The target is an archaeal DUF4258 domain-containing protein, possibly one domain of it.

Target sequence: MRNIIFEIIDKTGRKIHLSKERWGKHIRLLHPEIIKPEEVAEVLKKPEIINESDRGENVRWYYKYDKRRKEYFKVSVKYLNGTGYVITAHYTRKIE

Starting nanobody, numbered sequentially along the chain: EVQLVESGGGLVQPGGSLRLSCAASGRISDIDLMGWYRQAPGKGRELVAGIETIDGSTGYADSVKGRFTISRDNAKNTLYLQMNSLRPEDTAVYYCAFFGLGSYSSGPEYIDYWGQGTLVTVSS

Predicted structure:
Amino acid sequence: MRNIIFEIIDKTGRKIHLSKERWGKHIRLLHPEIIKPEEVAEVLKKPEIINESDRGENVRWYYKYDKRRKEYFKVSVKYLNGTGYVITAHYTRKIE
Amino acid sequence: EVQLVESGGGLVQPGGSLRLSCAASGRISDIDLMGWYRQAPGKGRELVAGIETIDGSTGYADSVKGRFTISRDNAKNTLYLQMNSLRPEDTAVYYCAFFGLGSYSSGPEYIDYWGQGTLVTVSS
């Protein structure tokens, strides 16, 4: 059984999961400046920008500006059968 | 379904350089993270570098930042690790790994593929 860290409803009414695997083995390892999974959830609930990725099928990019870092917190979500799955999150200066 | 074959390992002196390659065969459309991991004798496997296929974002272990560069060739489905300024503590078996999230009739499923590893020895 796969462990889910959170399941939330995003700003647009879509269900989104963050799994323990994606948090612990991907995001925390590749982007250790992201310390709390609650930071990911807040971007999904209150994003400033949501874009559809042109690079991957059924991928949305959620952005929220972080004034302390002067960068956008970007969360990438892949949608499968109407449900969103966080694939990664990181800070960036570019909106795509 | 996806097979990963690493190459480019070998014996090199401290301060030297090596370039590792990971050739992928099969369908990689569900892959969202490609990475290099290493395991030194008597130690656990650790992340060295990763690249996210969705937007090209990269990450590095602190111990290799500024010395190692991950890259990929989309046309050839090949992942690279350029290793410069090599040190004896970089001695390890290096593994290529691909991770993804696939859609199946039973629902979404996390997938991972690993190569067999290539040995890098840094010794004078």
């Amino acid at each position: 059984m796969r462990n889910i860290i959170f399941e939330i409803i995003d700003k647009t009414g879509r269900k989104i999961h963050l799994s323990k695997e994606r948090w612990g083995k991907h995001i925390r390892l590749l982007h250790p400046e992201i310390i709390k999974p609650e930071e990911v959830a807040e971007v999904l609930k209150k994003p400033e920008i949501i874009n559809e990725s042109d690079r991957g099928e059924n991928v949305r990019w959620y952005y929220k500006y972080d004034k302390r870092r002067k960068e956008y917190f970007k969360v990438s979500v892949k949608y499968l059968n109407g449900t969103g799955y966080v694939i990664t999150a990181h800070y960036t200066r570019k909106i795509e | 379904e996806v097979q990963l074959v690493e190459s480019g390992g070998g014996l090199v002196q401290p301060g030297g350089s090596l370039r590792l390659s990971c050739a992928a065969s099969g369908r990689i459309s569900d892959i969202d993270l490609m990475g290099w991991y290493r395991q030194a004798p008597g130690k656990g496997r650790e992340l060295v570098a990763g690249i996210e296929t969705i937007d090209g974002s990269t990450g590095y272990a602190d111990s290799v930042k500024g010395r190692f560069t991950i890259s990929r060739d989309n046309a050839k489905n090949t992942l690279y690790l350029q290793m410069n300024s090599l040190r004896p503590e970089d001695t390890a078996v290096y593994y290529c790994a691909f991770f993804g999230l696939g859609s199946y009739s039973s629902g979404p499923e996390y997938i991972d593929y690993w190569g067999q590893g290539t040995l890098v020895t840094v010794s004078s």

All structures and binding outcomes here are predicted by a computer model, and none has been measured in an experiment.

We begin with S103M, in CDR3 of the binder, where the serine rests against the target's Leu80. Next to the parent (the best design so far, here the starting nanobody), the variant is predicted to bind about equally well. Methionine keeps the Leu80 contact and also reaches the target's Asn81, but the extra reach apparently adds little. Ser103 stays.

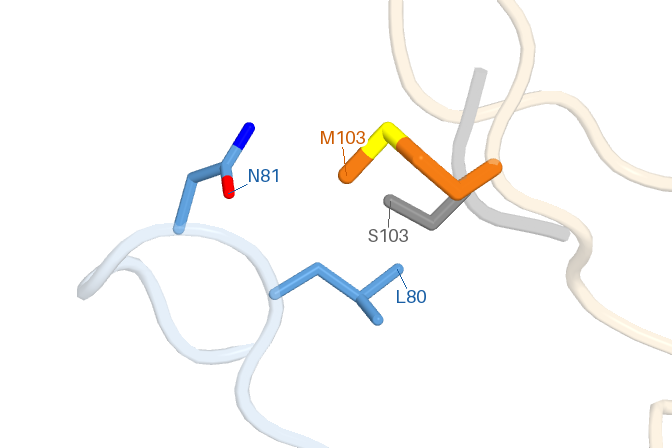
S103M beside the target's Leu80 and Asn81, with the old side chain in gray, the new one in orange and target residues in blue. In every panel, a dashed line is a polar contact in that particular model; a bond that most other predictions lack is treated as absent in the text.

Now consider E52D, in CDR2. The binder's Glu52 hydrogen-bonds to the target's His31 and Thr88 and packs against Leu30 and Thr88. The predicted outcome is a large loss of affinity. Aspartate gives up those contacts and touches only the target's His26. The charge is unchanged, so the likely problem is length: with one methylene fewer, the carboxylate cannot reach its partners. Glu52 is kept.

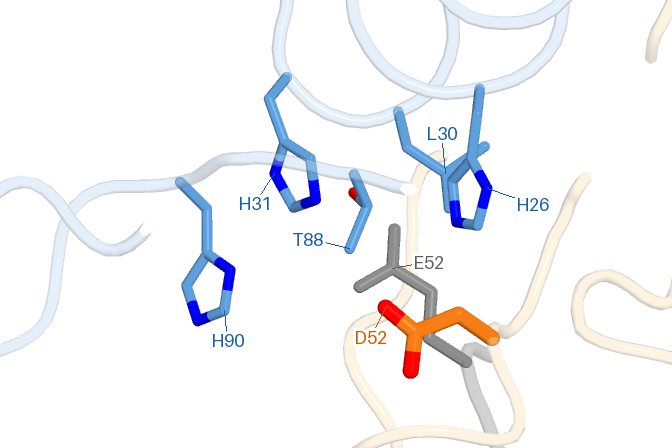
E52D with the target's His26, Leu30, His31, Thr88 and His90.

The next variant pairs D30Y in CDR1 with D55H in CDR2. The binder's Asp30 forms a salt bridge with the target's Lys78. Its Asp55 forms one with Lys74, hydrogen-bonds to His90, makes a backbone hydrogen bond with the target's Arg55, and sits near the like-charged Glu96. The predicted effect on binding is strongly negative. The model cannot place this variant reliably, so we have no new contacts to read. Removing acids that face lysines is a plausible cause, but we cannot divide the blame. Neither substitution is kept.

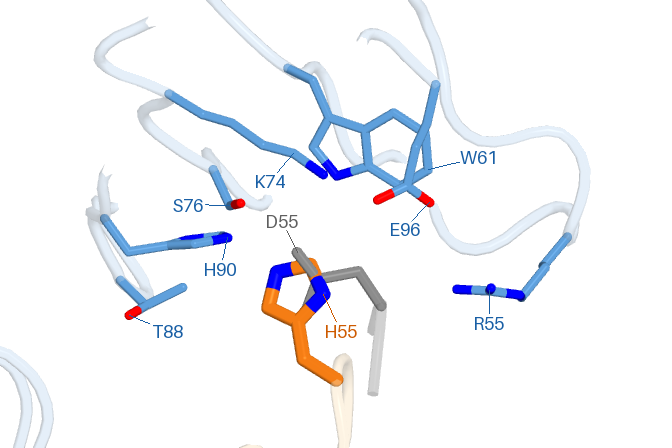
D55H among target residues including Arg55, Lys74, His90 and Glu96.

Take D32K in CDR1 together with P108L in CDR3. The binder's Asp32 pairs with the target's Arg22 and lies against Ile87, while Pro108 packs on the target's Leu80 and Tyr85. Once these substitutions are made, the binder is expected to grip far more loosely than the parent. Again no dependable bound structure emerges. A lysine facing Arg22 would turn attraction into repulsion, and losing proline could loosen CDR3; either might suffice. The parent stands.

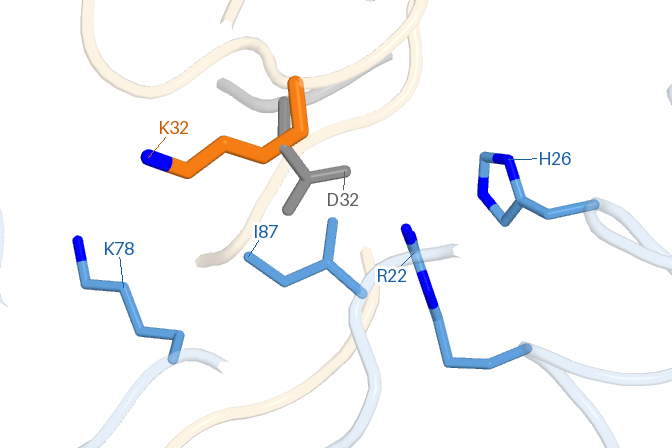
D32K with the target's Arg22, His26, Lys78 and Ile87.

E52Y and T58Y both put tyrosine into CDR2. The binder's Glu52 bonds to the target's His31 and Thr88, whereas Thr58 only grazes His31. Compared with the parent, the variant is predicted to bind much worse, and its position on the target is uncertain. An aromatic ring is probably a poor substitute for the carboxylate at 52, though Tyr58 may contribute too. Both are dropped.

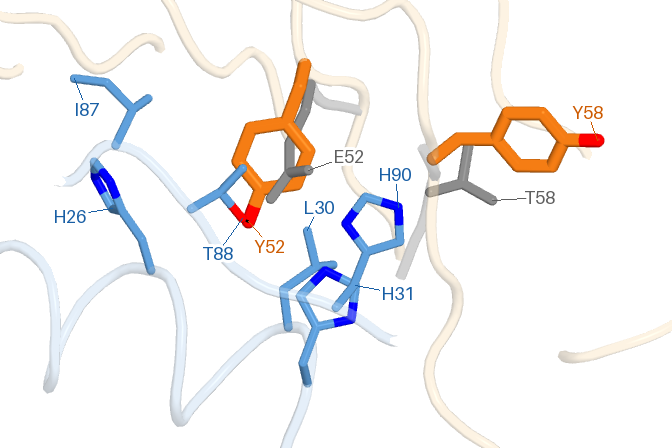
E52Y and T58Y near the target's Leu30, His31, Thr88 and His90.

Next come D55E in CDR2 and Y110F in CDR3. The binder's Asp55 engages the target's Lys74, His90 and Arg55, close to Glu96. Its Tyr110 packs against the target's Arg2, Ser19 and Arg22 and hydrogen-bonds to Ser19. The predicted outcome is a gain of affinity.

Glu55 gives up the Lys74 salt bridge and the closeness to Glu96. It instead hydrogen-bonds to the target's Ser76 and packs on Ser76, Thr88 and His90, all on strands. Nearby, the binder's Ile54 gains contact with the target's Arg55, and Glu52 packs on His31. Phe110, lacking a hydroxyl, simply lies against the target's Met1, Ser19, Glu21 and Arg22. The longer acid may seat CDR2 better, but this variant alone cannot separate the substitutions. Both are carried into the new parent.

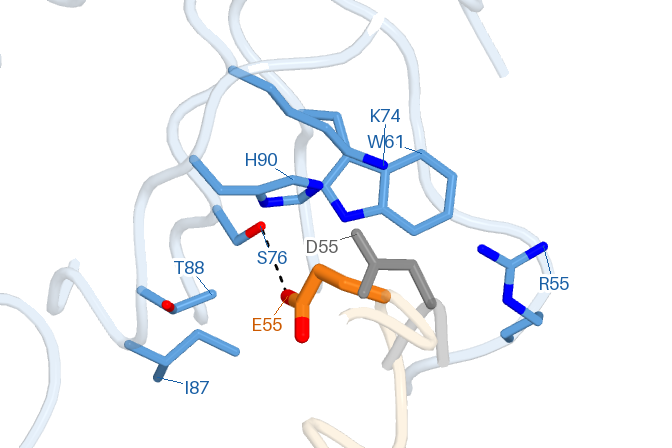
D55E with the target's Arg55, Lys74, Ser76, Thr88 and His90.

We return to E52D in this new background, where the binder's Glu52 packs on the target's Leu30, His31 and Thr88 and bonds to the latter two. The predicted effect on binding is strongly negative. Asp52 again touches only His26. The binder's framework Leu47 also loses the target's Leu30, and Ile54 loses Arg55 and Gly56. Although Glu55 picks up the target's Trp61 and Lys74, it comes near Glu96. Shortening this side chain seems to unsettle its neighbours as well, and Glu52 remains.

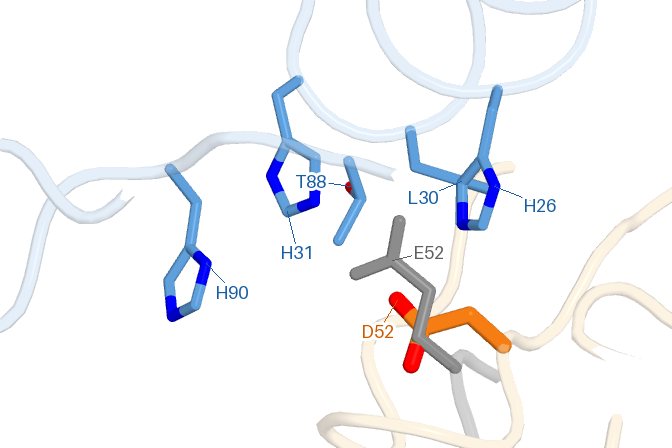
E52D in the Glu55 background, with the target's His26, Leu30, His31 and Thr88.

E55G removes the binder side chain that lies on the target's Ser76, Thr88 and His90. With this substitution, the binder is expected to hold the target much more loosely than the parent does. Glycine makes only a glancing contact with the target's Glu96, and the binder's Glu52 loses Leu30 and His31. This suggests that Glu55 both supplies contacts and helps position the loop, so it is retained.

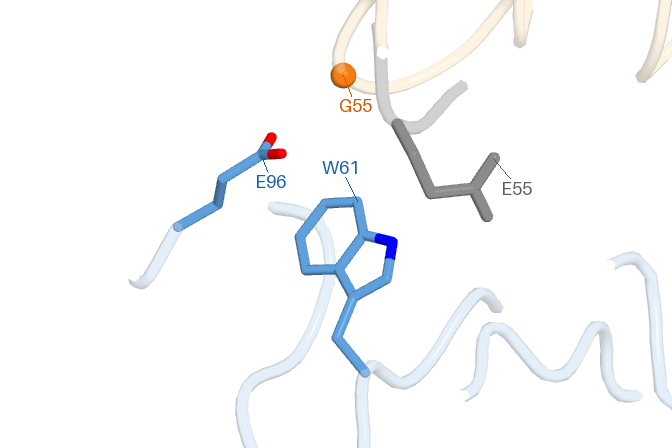
E55G with the target's Trp61 and Glu96, the old binder laid onto the new pose.

S103G trims away the CDR3 serine that touches the target's Leu80. Relative to the parent, the variant is predicted to bind about equally well. Gly103 hardly meets Leu80 and the binder's Pro108 loses it, while Gly100 gains a backbone hydrogen bond with the target's Arg22. Since methionine was also neutral, the side chain at 103 probably matters little. The parent is unchanged.

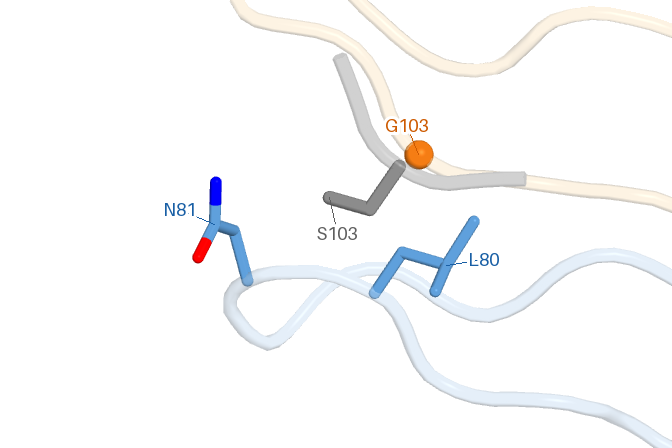
S103G beside the target's Leu80 and Asn81.

Now take G59E, at a CDR2 glycine that just brushes the target's Leu30. The predicted outcome is a large loss of affinity, with no trustworthy placement of the binder. There may be no room for a charged side chain next to that leucine, or the backbone may need glycine; we have no contacts to decide between these explanations. Gly59 stays.

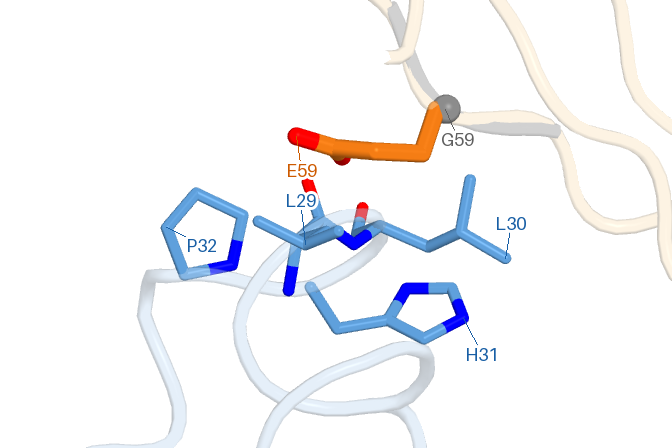
G59E near the target's Leu29, Leu30, His31 and Pro32, the variant laid onto the parent's pose.

F110Y restores the binder's original tyrosine, replacing a ring that packs on the target's Met1, Ser19, Glu21 and Arg22. The predicted effect on binding is neutral. Tyrosine recovers the Ser19 hydrogen bond and packs on Ser19 and Arg22, apparently an even trade. Notice what this isolates: if the two rings are interchangeable, the earlier gain most likely came from D55E. The parent keeps Phe110.

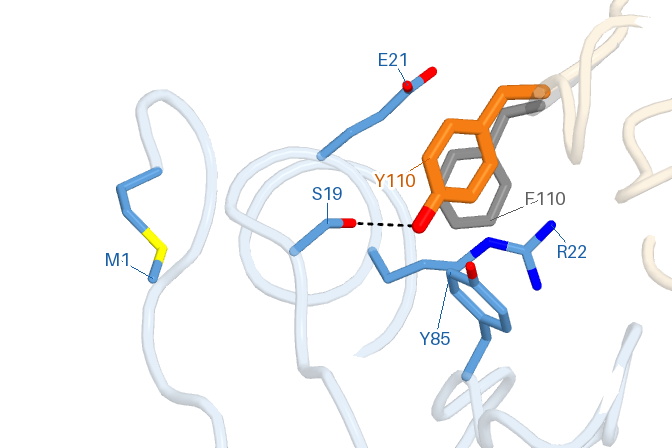
F110Y with the target's Met1, Ser19, Glu21, Arg22 and Tyr85.

F110E exchanges the same ring, with its contacts to the target's Met1, Ser19, Glu21 and Arg22, for an acid. Once it is made, the binder is expected to grip more tightly than the parent. Glu110 still packs against Glu21 and Arg22 on the target's helix, and now forms a salt bridge with Arg22. Charge pairing seems to be worth more here than an aromatic surface, even with Glu21 nearby. This variant becomes the parent.

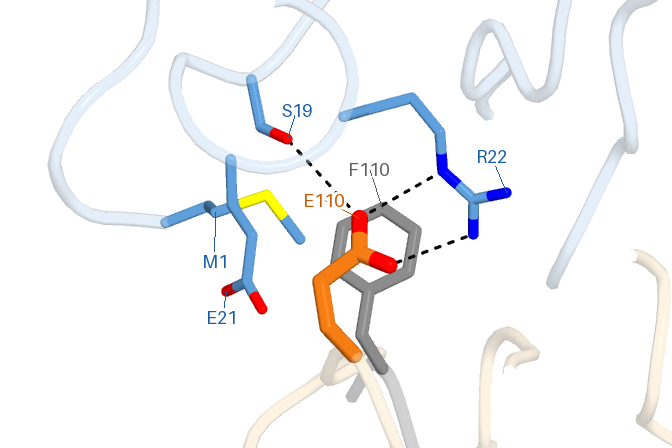
F110E with the target's Met1, Ser19, Glu21 and Arg22.

Consider E55L with E110Q. The binder's Glu55 hydrogen-bonds to the target's Ser76, and Glu110 pairs with Arg22. Next to the parent, the variant is predicted to bind far worse, and the model finds no convincing complex. Leucine cannot hydrogen-bond through its side chain, and glutamine cannot form a salt bridge. Either loss could be responsible, and both glutamates are kept.

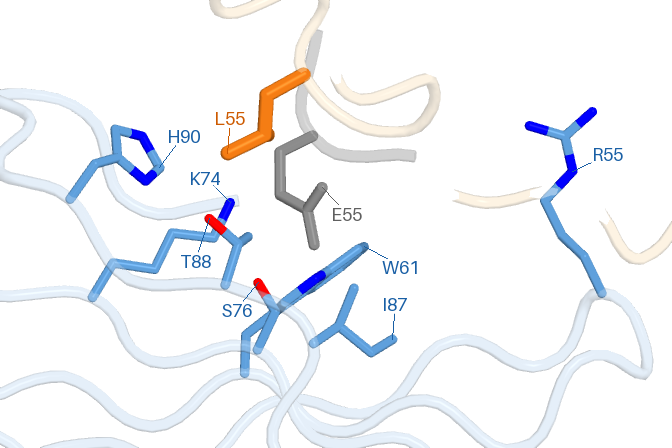
E55L among the target's Trp61, Lys74, Ser76, Thr88 and His90.

D32Y in CDR1 is combined with S57I in CDR2. The binder's Asp32 contacts the target's Arg22 and Ile87, and Ser57 rests on His90. The predicted outcome is a large loss of affinity. Tyr32 keeps both partners, but with a hydrogen bond in place of the Arg22 salt bridge, and Ile57 touches His31 as well as His90. The whole binder shifts: Leu47 leaves the target's Leu30, and Glu55 loses its packing on Ser76 while gaining salt bridges to the target's Arg55 and Lys74. Added bulk or the lost charge may be the cause. Neither substitution is adopted.

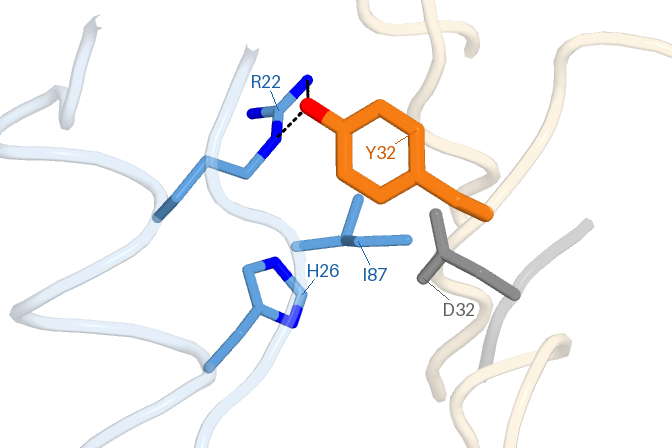
D32Y with the target's Arg22, His26 and Ile87.

E55D shortens the binder's acid that sits on the target's Ser76, Thr88 and His90. The predicted effect on binding is strongly negative. Asp55 returns to its Lys74 salt bridge and His90 hydrogen bond, close to the like-charged Glu96, and the binder's Ile54 stops packing on the target's Arg55 and Gly56. This single substitution confirms the model's preference for glutamate, which stays. Reaching Ser76 and avoiding Glu96 appear to outweigh a salt bridge.

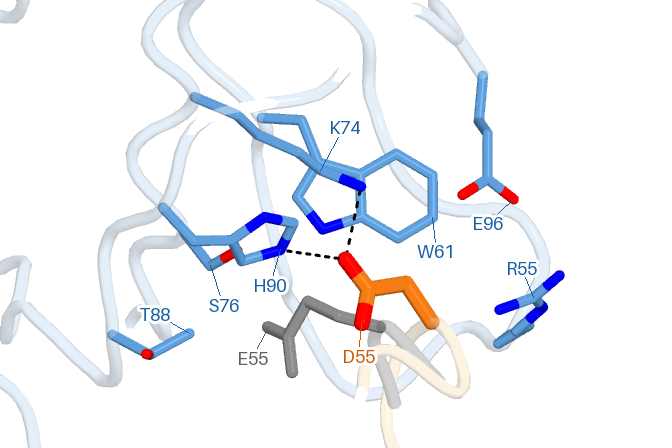
E55D with the target's Lys74, Ser76, Thr88, His90 and Glu96.

Now pair S57D with E110Y. The binder's Ser57 lies against the target's His90, and Glu110 is paired with Arg22. With both substitutions, the binder is expected to grip much more loosely than the parent. Asp57 hydrogen-bonds to the target's His31, while Glu52 loses its bonds to His31 and to His26, a further partner in this parent. Tyr110 packs on Ser19 and Arg22 without a salt bridge. Asp57 may be competing with Glu52, and the ring probably forfeits the gain at 110, but their shares are unknown. The parent stands.

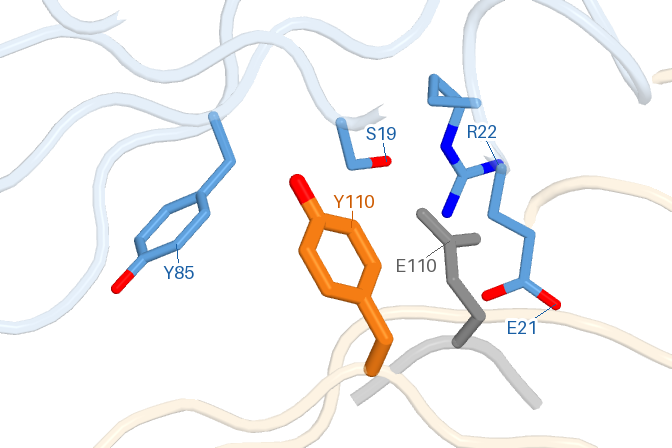
E110Y with the target's Ser19, Glu21, Arg22 and Tyr85.

E52Y with E55L replaces both CDR2 glutamates. The binder's Glu52 hydrogen-bonds to the target's His26, His31 and Thr88, and Glu55 to Ser76. Compared with the parent, the variant is predicted to bind far worse, with no reliable bound arrangement. Losing both carboxylates probably leaves the loop without its polar anchors, although neither substitution is tested alone. Both are rejected.

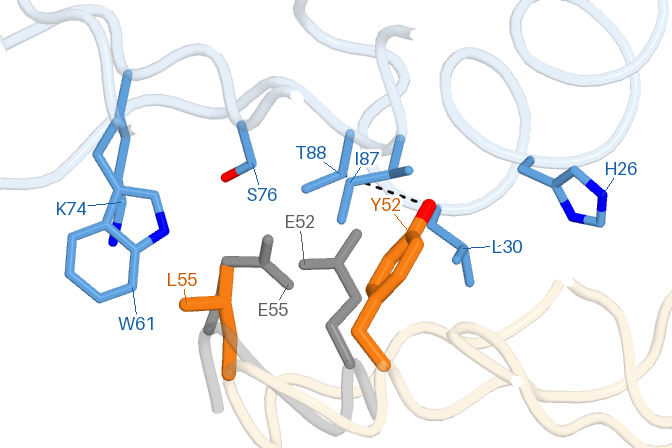
E52Y and E55L with target residues including His26, Leu30, Ser76 and Thr88.

The best design overall is therefore the F110E variant, which differs from the start by D55E and Y110E. It is predicted to bind far better than the starting nanobody, and its interface is modelled with confidence.

Final sequence: EVQLVESGGGLVQPGGSLRLSCAASGRISDIDLMGWYRQAPGKGRELVAGIETIEGSTGYADSVKGRFTISRDNAKNTLYLQMNSLRPEDTAVYYCAFFGLGSYSSGPEEIDYWGQGTLVTVSS

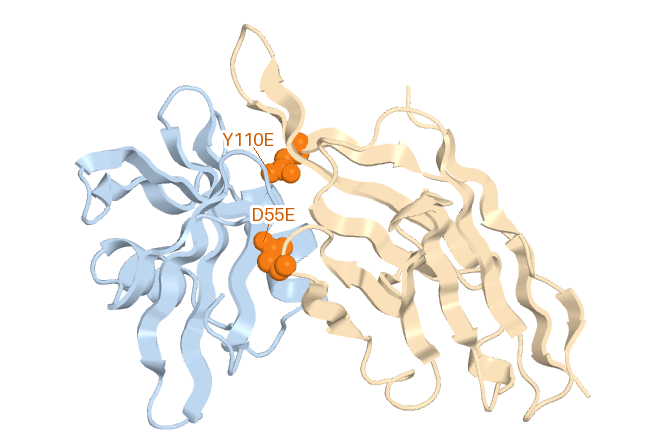
The whole final complex, with the target in pale blue, the binder in pale orange and the side chains that differ from the start as orange spheres.

What does this target want? Above all, the predictions favor acids of the proper length. Binder position 52 needs glutamate to reach the target's His26, His31 and Thr88, and position 55 needs glutamate to lie on Ser76, Thr88 and His90. Glutamate at 110 is preferred to an aromatic ring, and pairs with the target's Arg22. The binder's Asp32 shares that arginine and seems worth keeping, though it was only changed alongside other substitutions.

Nonpolar contacts complete the modelled interface, although their importance is largely untested. The binder's Leu33 meets the target's His26, Leu47 meets Leu29 and Leu30, Ile54 meets Val59 and Trp61, and Leu101 and Pro108 cover Leu80 and Tyr85. Position 103 accepts glycine, serine or methionine.

The predictions argue against aspartate at 52 or 55, glycine at 55 and glutamate in place of Gly59. On the weaker evidence of paired substitutions, they also discourage replacing the interface acids with bulky or positive residues, or changing Ser57. Nor do they reward salt bridges for their own sake: several variants gain one to the target's Lys74 and still lose predicted affinity.